Antibody Fv against a Halobacteriales transcription initiation factor IIB family protein

The starting design was an antibody Fv that sat against the helices and C-terminal tail of a transcription initiation factor IIB family protein from Halobacteriales. All structures and effects on binding here were model predictions, best read as reasonable guesses rather than measurements.

Target: MRNAYSVLNRELGLPVPPQQPVAFVPKLASEVDTSAETRHEASQIAERAAETGRSSGRNPAGVAAACLEIAATDTEDEITQEELAAAADVCSATVRSNRDTLKKQLRR

Starting design: VH: EVQLQQSGVELVRAGSSVKMSCKASGYTFTDYTINWVKQRPGQGLEWIGYNDPEDGDIAYNEKFKGKTTLTVDKSSSTAYMQLRSLTSEDSAVYFCARSKSFWILRGMDYWGQGTTLTVSS VL: DIQMTQIPSSLSASLGDRVSISCRASQDISKTLNWYQQKPDGTIKLLIYFADRLQSGVPSRFSGSGSGTDYSLTISNLEQEDIATYFCQQSYSLPYTFGGGTKLEIK

Predicted complex (target, then binder):
């Protein structure tokens, strides 16, 4: 079923609310079968990234995939960049670029 | 097992410099950032800075900029801290401690035993 | 800089007691709060990370709680080996800062 809220906004010319990377984390985590710990850490990383505005203008699914890779490395889940890229429908280079950006930004 | 073995007690004259070491073993050195922490007698803990051997990222607490230089030698899995222009205010125990490179959700999980620095006039 | 206020500065309790130590941040730190134990010999170890997660190898009588600006460490069923000074530390933003510490003694 189509979301009536989204349809109405388009018909009236209202702005569609931006989708945040954190909103994609549960779907992607389920698709690549991460641990609950990895999913929770990835959500925290995505929320922290949103506070800085650094994910603005990037594909939110690609950013969420990078958050999951960072969290999986921290929790030692065996999830590859390639699996995350496929789930997010982006290339591996996009996931890698977002990961490197997030690492640098979130240390500060 | 994971160890951070620090160099021994340092007794030095005011105005000089000292370079202390923190040798890591039992883990992949480039997977973790090395933090440095100061503890003066009767005082709490102060974070000095970190050095990440993976990408060379270094950050300093503003209070210690100009006083300290942090370096690593990846081939020996050793981190170094140099303190310059020593005064009695620098007399303290100095710890190294590791944290994961993506430390936002994790703490400093292993600590060295500390290096005691005494600065004499 | 984020100020970390730790209360009490010292605490005296009996074996088997339950004690709590308070840590307050000067701003919301989104649970990026760690607890450390410094034994009398000076050695330091991590007890709790991310406010409420128990570090591997730490006894389950240690627990953490809190969010926003207010955090606590609880030690239940105190043992002799718990004689130490306890520090909270925020890792939300640089510079990382520690609470002033709580010295725990056993009567």
């Amino acid at each position: 079923m189509r979301n009536a809220y989204s349809v109405l906004n388009r018909e009236l010319g209202l702005p569609v609310p931006p989708q945040q990377p954190v909103a994609f984390v549960p779907k992607l985590a389920s698709e690549v079968d991460t641990s609950a710990e990895t999913r929770h850490e990835a959500s925290q990383i995505a929320e922290r990234a949103a506070e800085t505005g650094r994910s603005s203008g990037r594909n939110p699914a690609g950013v969420a995939a990078a958050c999951l890779e960072i969290a999986a490395t921290d929790t030692e889940d065996e999830i590859t960049q390639e699996e995350l890229a496929a789930a997010a429908d982006v290339c591996s280079a996009t996931v890698r670029s977002n990961r490197d950006t997030l690492k640098k930004q979130l240390r500060r | 097992e994971v160890q951070l073995q620090q160099s021994g007690v340092e007794l030095v004259r005011a105005g000089s410099s000292v370079k202390m070491s923190c040798k890591a073993s039992g883990y992949t050195f480039t997977d973790y950032t090395i933090n440095w922490v100061k503890q003066r007698p009767g005082q709490g803990l102060e974070w000095i800075g970190y050095n990440d051997p993976e990408d060379g990222d270094i950050a300093y607490n503003e209070k210690f900029k100009g006083k300290t230089t942090l370096t690593v030698d990846k081939s020996s899995s050793t981190a170094y801290m140099q303190l310059r222009s020593l005064t009695s205010e620098d007399s303290a125990v100095y710890f190294c401690a590791r944290s994961k490179s993506f430390w936002i959700l994790r703490g400093m999980d292993y600590w060295g035993q500390g290096t005691t620095l005494t600065v004499s006039s | 800089d984020i100020q970390m206020t730790q209360i009490p500065s010292s605490l005296s309790a009996s074996l088997g007691d339950r004690v709590s130590i308070s840590c307050r941040a000067s701003q919301d730190i989104s649970k990026t709060l760690n607890w450390y134990q410094q034994k009398p010999d000076g050695t330091i170890k991590l007890l709790i990370y991310f406010a409420d997660r128990l570090q591997s190898g730490v006894p389950s009588r240690f627990s953490g709680s809190g969010s926003g600006t207010d955090y606590s460490l609880t030690i239940s069923n105190l043992e002799q080996e718990d004689i130490a000074t306890y520090f909270c530390q925020q890792s939300y933003s640089l510079p990382y800062t520690f609470g002033g510490g709580t010295k725990l003694e056993i009567k």

Residues are numbered sequentially along each chain, not by an antibody scheme. In heavy-chain CDR-H2, Asp52, Glu54, Asp55 and Asp57 faced a basic patch of target Lys103, Arg107 and Arg108. CDR-H3 brought hydrophobic side chains to target Ile70 and Leu106, and an arginine to target Glu37, Glu41 and Asp74. The light chain met target Glu41, Gln44, Arg48, Glu51 and Arg108. This design was the first running best.

1. Light-chain Phe50→Leu replaced a CDR-L2 ring that lay against target Gln44. The predicted outcome for binding was a steep decline. The mutant could not be placed with confidence; perhaps leucine lacked the flat face needed there.

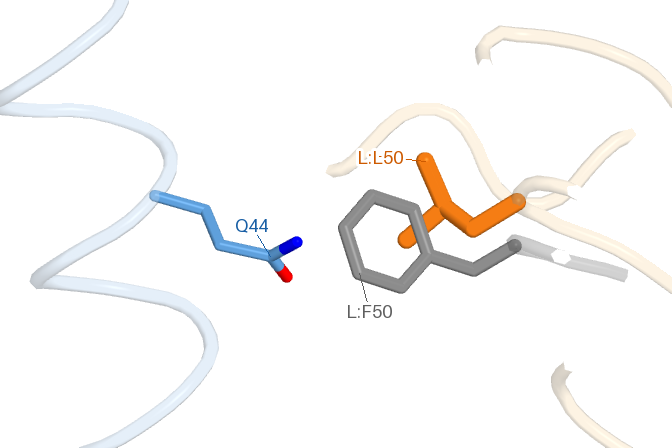
Light-chain Phe50→Leu beside target Gln44, with the old side chain gray, the new one orange and target residues blue. The close-ups each come from a single predicted structure, whose polar contacts are dashed; the description keeps to bonds found in a majority of the models.

2. Heavy-chain Arg106→Leu removed the CDR-H3 side chain that formed salt bridges with target Glu37, Glu41 and Asp74. Predicted recognition of the target was poorer than in the running best. Leucine kept no lasting contact, probably because it offered this acidic patch neither charge nor hydrogen bonds.

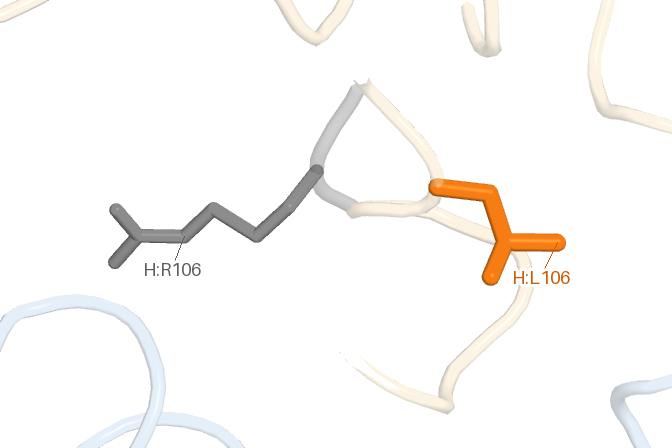
Heavy-chain Arg106→Leu, with the old binder laid onto the new pose and no target residue close enough to draw.

3. Heavy-chain Phe102→Arg/Arg106→Ser changed a CDR-H3 ring resting on target Ile70 and Lys103, along with the same salt-bridging arginine. The modelled complex appeared far less stable than the running best. No reliable pose emerged. A new positive charge near target Lys103 and the lost salt bridges were both plausible causes.

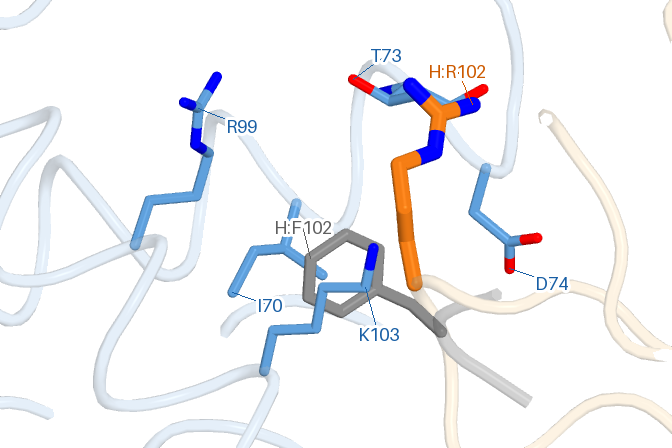
Heavy-chain Phe102→Arg laid onto the earlier design's pose, with target Ile70, Thr73, Asp74, Arg99 and Lys103.

4. Light-chain Arg53→Ser/Leu94→Tyr altered a CDR-L2 salt bridge to target Glu41 and a CDR-L3 contact with target Arg108. Predicted binding went down sharply. The placement was uncertain, and the missing charge could not be separated from the added bulk.

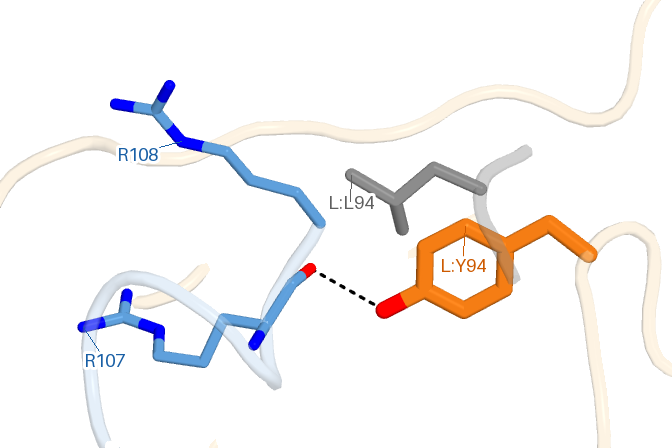
Light-chain Leu94→Tyr with target Arg107 and Arg108.

5. Heavy-chain Phe102→Pro/Trp103→Gly removed the CDR-H3 rings that leaned on target Ile70 and Lys103 and grazed target Leu106, respectively. The predicted interaction strengthened, and this mutant became the running best. The pose shifted: Pro102 nestled against target Glu69, Ile70, Thr73 and Arg99, while Gly103 made only glancing contacts. Heavy-chain Glu54 gained a salt bridge to target Arg99, though heavy-chain Arg106 lost target Glu37. A slimmer, reshaped loop probably seated better, but neither replacement was tested alone.

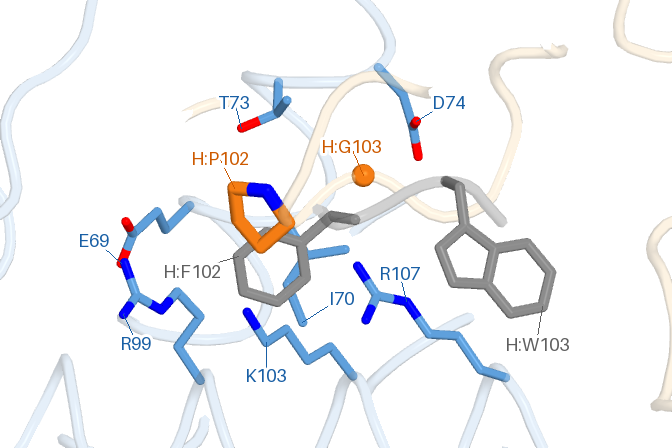
Heavy-chain Phe102→Pro/Trp103→Gly, with the old binder laid onto the new pose, among target Glu69, Ile70, Thr73, Asp74, Arg99, Lys103 and Arg107.

6. Heavy-chain Gly103→Pro stiffened a position that had brushed target Ile70, Thr73, Asp74 and Arg107. The binder was expected to hold the target about as tightly, and glycine was retained. In a shifted pose, proline rested on target Arg107, and heavy-chain Asp55 traded its salt bridge from target Lys103 to Arg107. Gains and losses seemed to cancel.

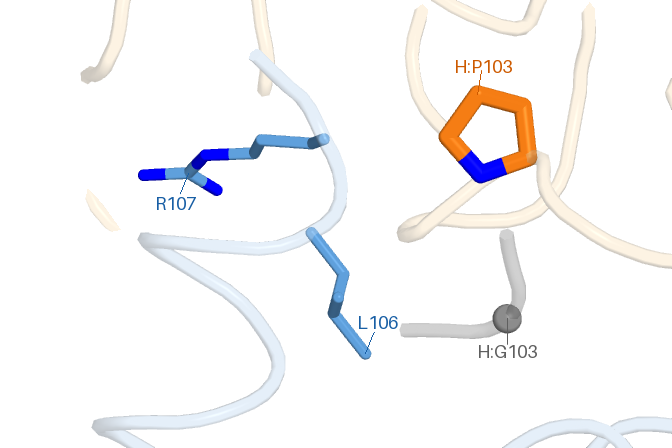
Heavy-chain Gly103→Pro, with the old binder laid onto the new pose, beside target Leu106 and Arg107.

7. Heavy-chain Thr33→Tyr/light-chain Tyr96→Gly changed residues that each only skimmed target Arg107. The outcome for predicted binding was a large decline. No dependable pose was found, and such light contacts did not explain the loss. Crowding by the new ring or a cavity left by the old one was possible.

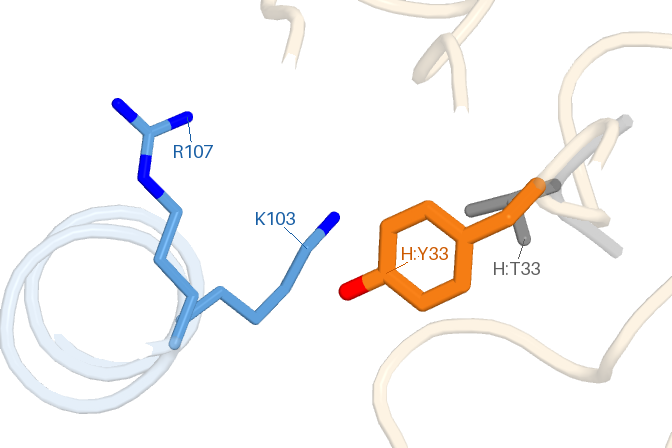
Heavy-chain Thr33→Tyr with target Lys103 and Arg107.

8. Heavy-chain Ile58→Pro replaced a CDR-H2 residue whose backbone hydrogen-bonded to target Arg108. Modelled recognition fell below that of the running best. Proline made no persistent contact, and heavy-chain Asp55 lost its salt bridge to target Lys103, although heavy-chain Asp57 gained one to target Lys104. With its constrained backbone and no amide hydrogen, proline may have disturbed the acidic loop.

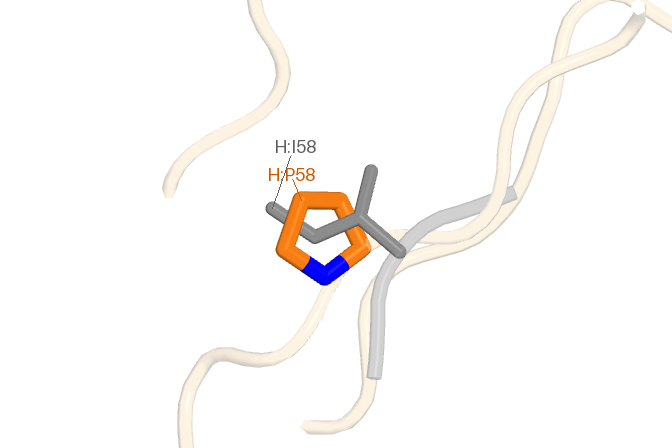
Heavy-chain Ile58→Pro, with no target residue near enough to draw.

9. Heavy-chain Glu54→Trp/Arg106→Asn removed a salt bridge to target Arg99 and an arginine that now engaged target Asp74 and Glu76. The computed complex looked much less stable than the running best. It had no trustworthy pose, plausibly because charge pairing was lost on both the basic and acidic patches.

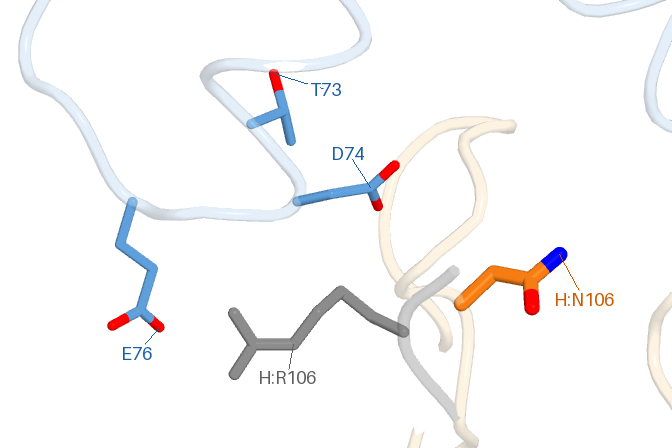
Heavy-chain Arg106→Asn laid onto the earlier design's pose, with target Thr73, Asp74 and Glu76.

10. Heavy-chain Asp57→Tyr/Arg106→His replaced an aspartate paired with target Arg107 and Arg108, and the arginine paired with target Glu76. Predicted binding went down. The pose moved, with Tyr57 lying against target Arg107 and His106 hydrogen-bonding to target Glu41 and Asp74. These contacts apparently did not make up for the lost salt bridges, which included that of heavy-chain Glu54 to target Arg99.

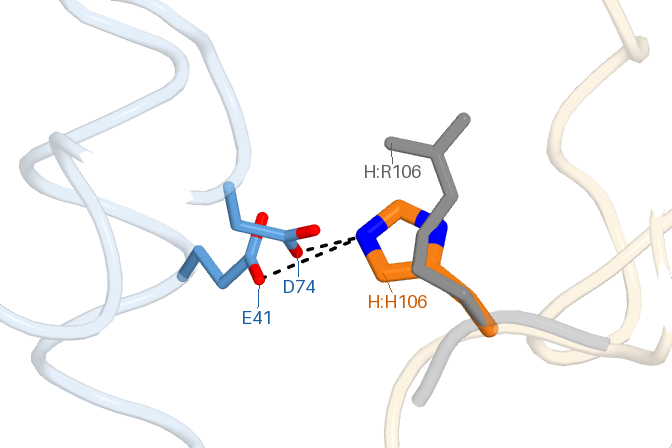
Heavy-chain Arg106→His, with the old binder laid onto the new pose, beside target Glu41 and Asp74.

11. Heavy-chain Leu105→Tyr enlarged a CDR-H3 residue that touched target Glu41 and Asp74 and hydrogen-bonded to the latter through its backbone. The modelled interaction grew stronger, making this the running best. Tyrosine kept those contacts and added a hydrogen bond to target Arg48, while heavy-chain Tyr50 gained one to target Arg108. A ring with a polar tip probably suited this charged surface better than leucine.

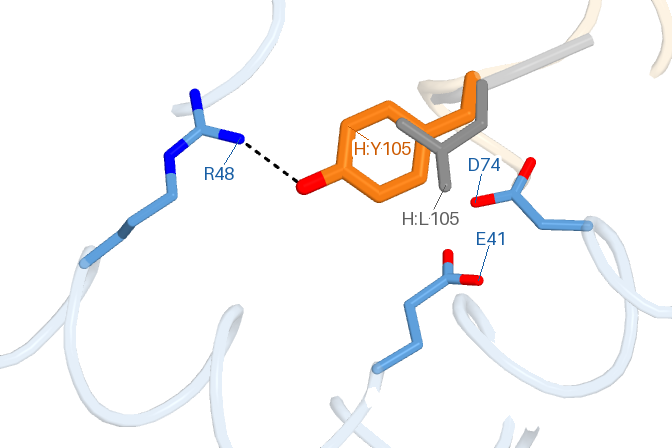
Heavy-chain Leu105→Tyr with target Glu41, Arg48 and Asp74.

12. Light-chain Leu94→Gln put a polar side chain where leucine had rested on target Arg108. The binder was predicted to bind about as tightly, and the replacement was not adopted here. Gln94 hydrogen-bonded to the backbone of target Arg107 and Arg108, but heavy-chain Tyr50 and Asp57 lost their bonds to target Arg108. One hold on the tail seemed to have been exchanged for another.

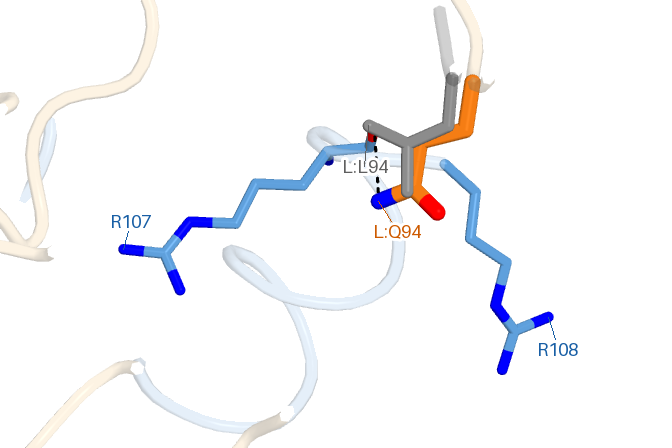
Light-chain Leu94→Gln with target Arg107 and Arg108.

13. Heavy-chain Asp55→Arg/Pro102→Gly reversed a charge that paired with target Lys103 but lay near target Asp100, and removed the proline seated against target Ile70 and its neighbours. The predicted result for binding was a severe decline. The mutant had no well-defined pose. Repulsion from the basic helix or a looser CDR-H3 could have been responsible.

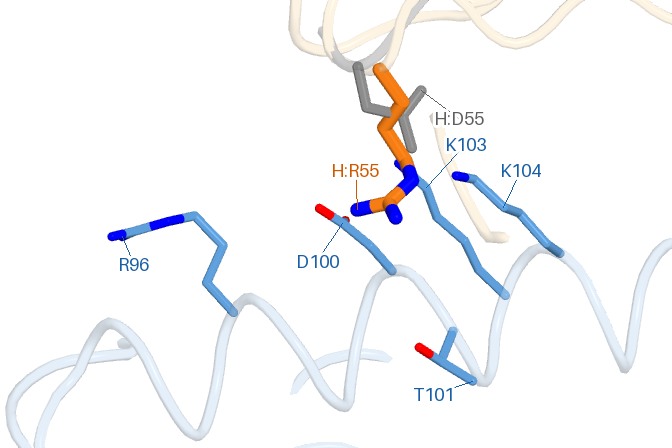
Heavy-chain Asp55→Arg laid onto the earlier design's pose, with target Arg96, Asp100, Thr101, Lys103 and Lys104.

14. Heavy-chain Asp52→Glu/light-chain Ser93→Tyr lengthened an acid bridging target Lys103 and Arg107 and enlarged a residue at the fringe of target Arg107 and Arg108. Predicted recognition was poorer than in the running best. Glu52 kept the salt bridges and Tyr93 lay on target Arg108, but heavy-chain Asp57 and Ser101 lost their bonds to target Arg107. Either larger side chain may have upset the arrangement around the tail.

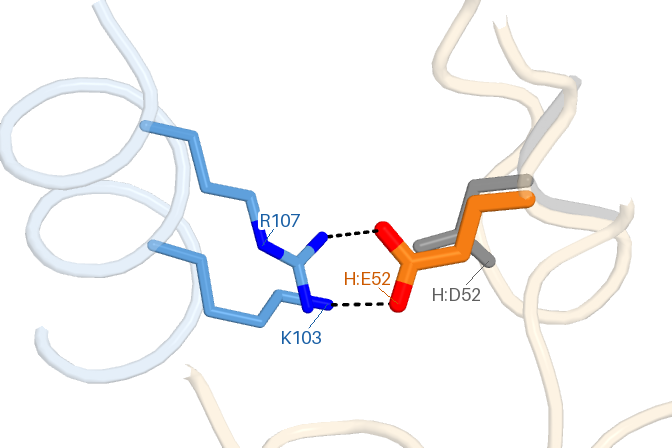
Heavy-chain Asp52→Glu with target Lys103 and Arg107.

15. Heavy-chain Tyr50→Asn/light-chain Ser93→Asp replaced a ring that supported target Arg107 and hydrogen-bonded to target Arg108, along with the same fringe serine. The complex was computed to be far less stable than the running best. Asn50 hydrogen-bonded to target Arg107, and Asp93 touched target Arg108 without forming a salt bridge. Heavy-chain Asp57 also lost its bridge to target Arg108. The missing ring may have mattered, but its effect was not isolated.

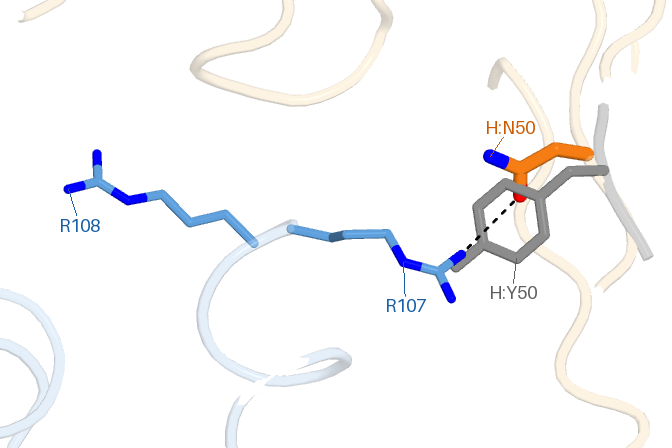
Heavy-chain Tyr50→Asn with target Arg107 and Arg108.

16. Heavy-chain Ser99→Thr/light-chain Leu94→Gln changed a CDR-H3 residue with no regular target contact and the leucine against target Arg108. Predicted binding went up, and the pair was carried into the running best. Gln94 again bonded to the backbone of the target's tail, as did light-chain Ser93 and Tyr96, while Thr99 stayed out of contact. Since Gln94 alone had made little difference, threonine may have helped indirectly by shaping CDR-H3, on its own or together with the glutamine.

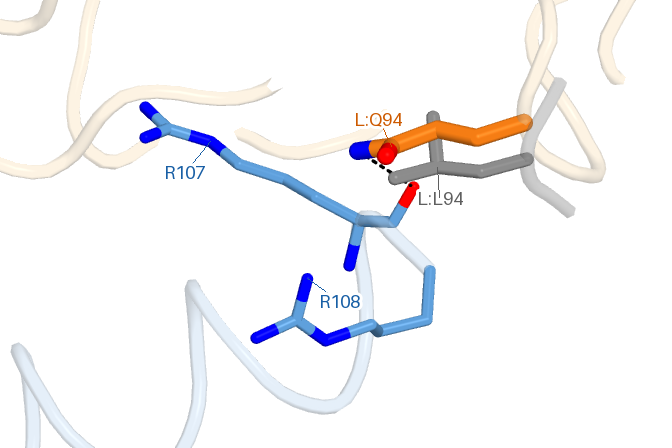
Light-chain Leu94→Gln in the double mutant, with target Arg107 and Arg108.

17. Heavy-chain Asp57→Asn/light-chain Tyr49→Glu neutralized an acid that touched target Lys104 and paired with target Arg107, and charged a framework position that grazed target Asp74. The predicted interaction weakened greatly. Asn57 kept the lysine contact but lost the salt bridge, and Glu49 sat close to the like charge of target Glu76. Both changes probably worsened the charge match.

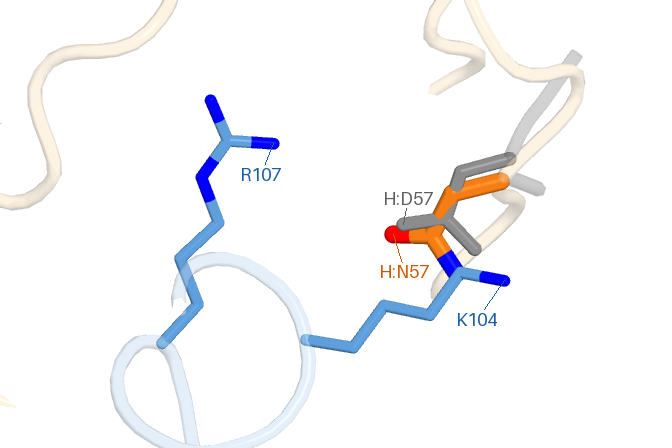
Heavy-chain Asp57→Asn with target Lys104 and Arg107.

The overall best was mutant 16, which carried heavy-chain Ser99→Thr/Phe102→Pro/Trp103→Gly/Leu105→Tyr and light-chain Leu94→Gln. It was predicted to bind far better than the starting design, and its interface was modelled with confidence.

Final design: VH: EVQLQQSGVELVRAGSSVKMSCKASGYTFTDYTINWVKQRPGQGLEWIGYNDPEDGDIAYNEKFKGKTTLTVDKSSSTAYMQLRSLTSEDSAVYFCARTKSPGIYRGMDYWGQGTTLTVSS VL: DIQMTQIPSSLSASLGDRVSISCRASQDISKTLNWYQQKPDGTIKLLIYFADRLQSGVPSRFSGSGSGTDYSLTISNLEQEDIATYFCQQSYSQPYTFGGGTKLEIK

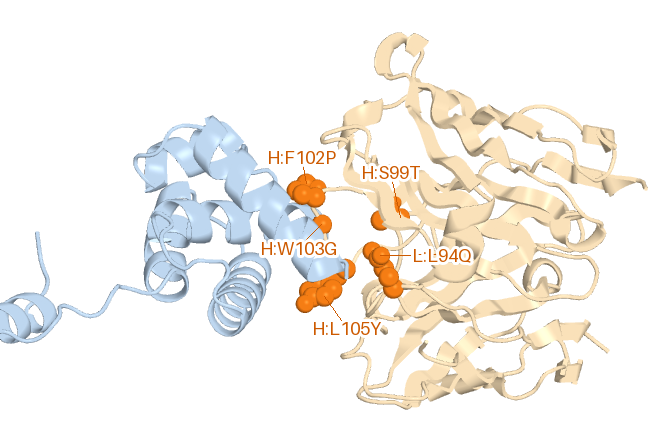
The whole final complex, with the target pale blue, the binder pale orange and side chains that differ from the start as orange spheres.

The predictions favored a binder that matched both charged faces of this target. Acids at heavy-chain 52, 54, 55 and 57 met target Arg99, Lys103, Lys104 and Arg107, while arginines at heavy-chain 106 and light-chain 53 met target Asp74, Glu76, Glu37 and Glu41. Between them, the preferred CDR-H3 was compact, with Pro102 and Ile104 against target Ile70, glycine or proline at 103, and Tyr105 reaching target Arg48. The target's tail was held by the ring of heavy-chain Tyr50 and by hydrogen bonds to its backbone from light-chain Ser93, Gln94 and Tyr96, with Gln94 an advantage only alongside heavy-chain Thr99.

The predictions argued most directly against leucine in place of light-chain Phe50 or heavy-chain Arg106, and against proline at heavy-chain 58. On the less certain evidence of paired replacements, they also disfavored neutralizing or reversing the CDR-H2 acids, placing an acid near target Glu76, and adding or removing rings around target Arg107 and Arg108.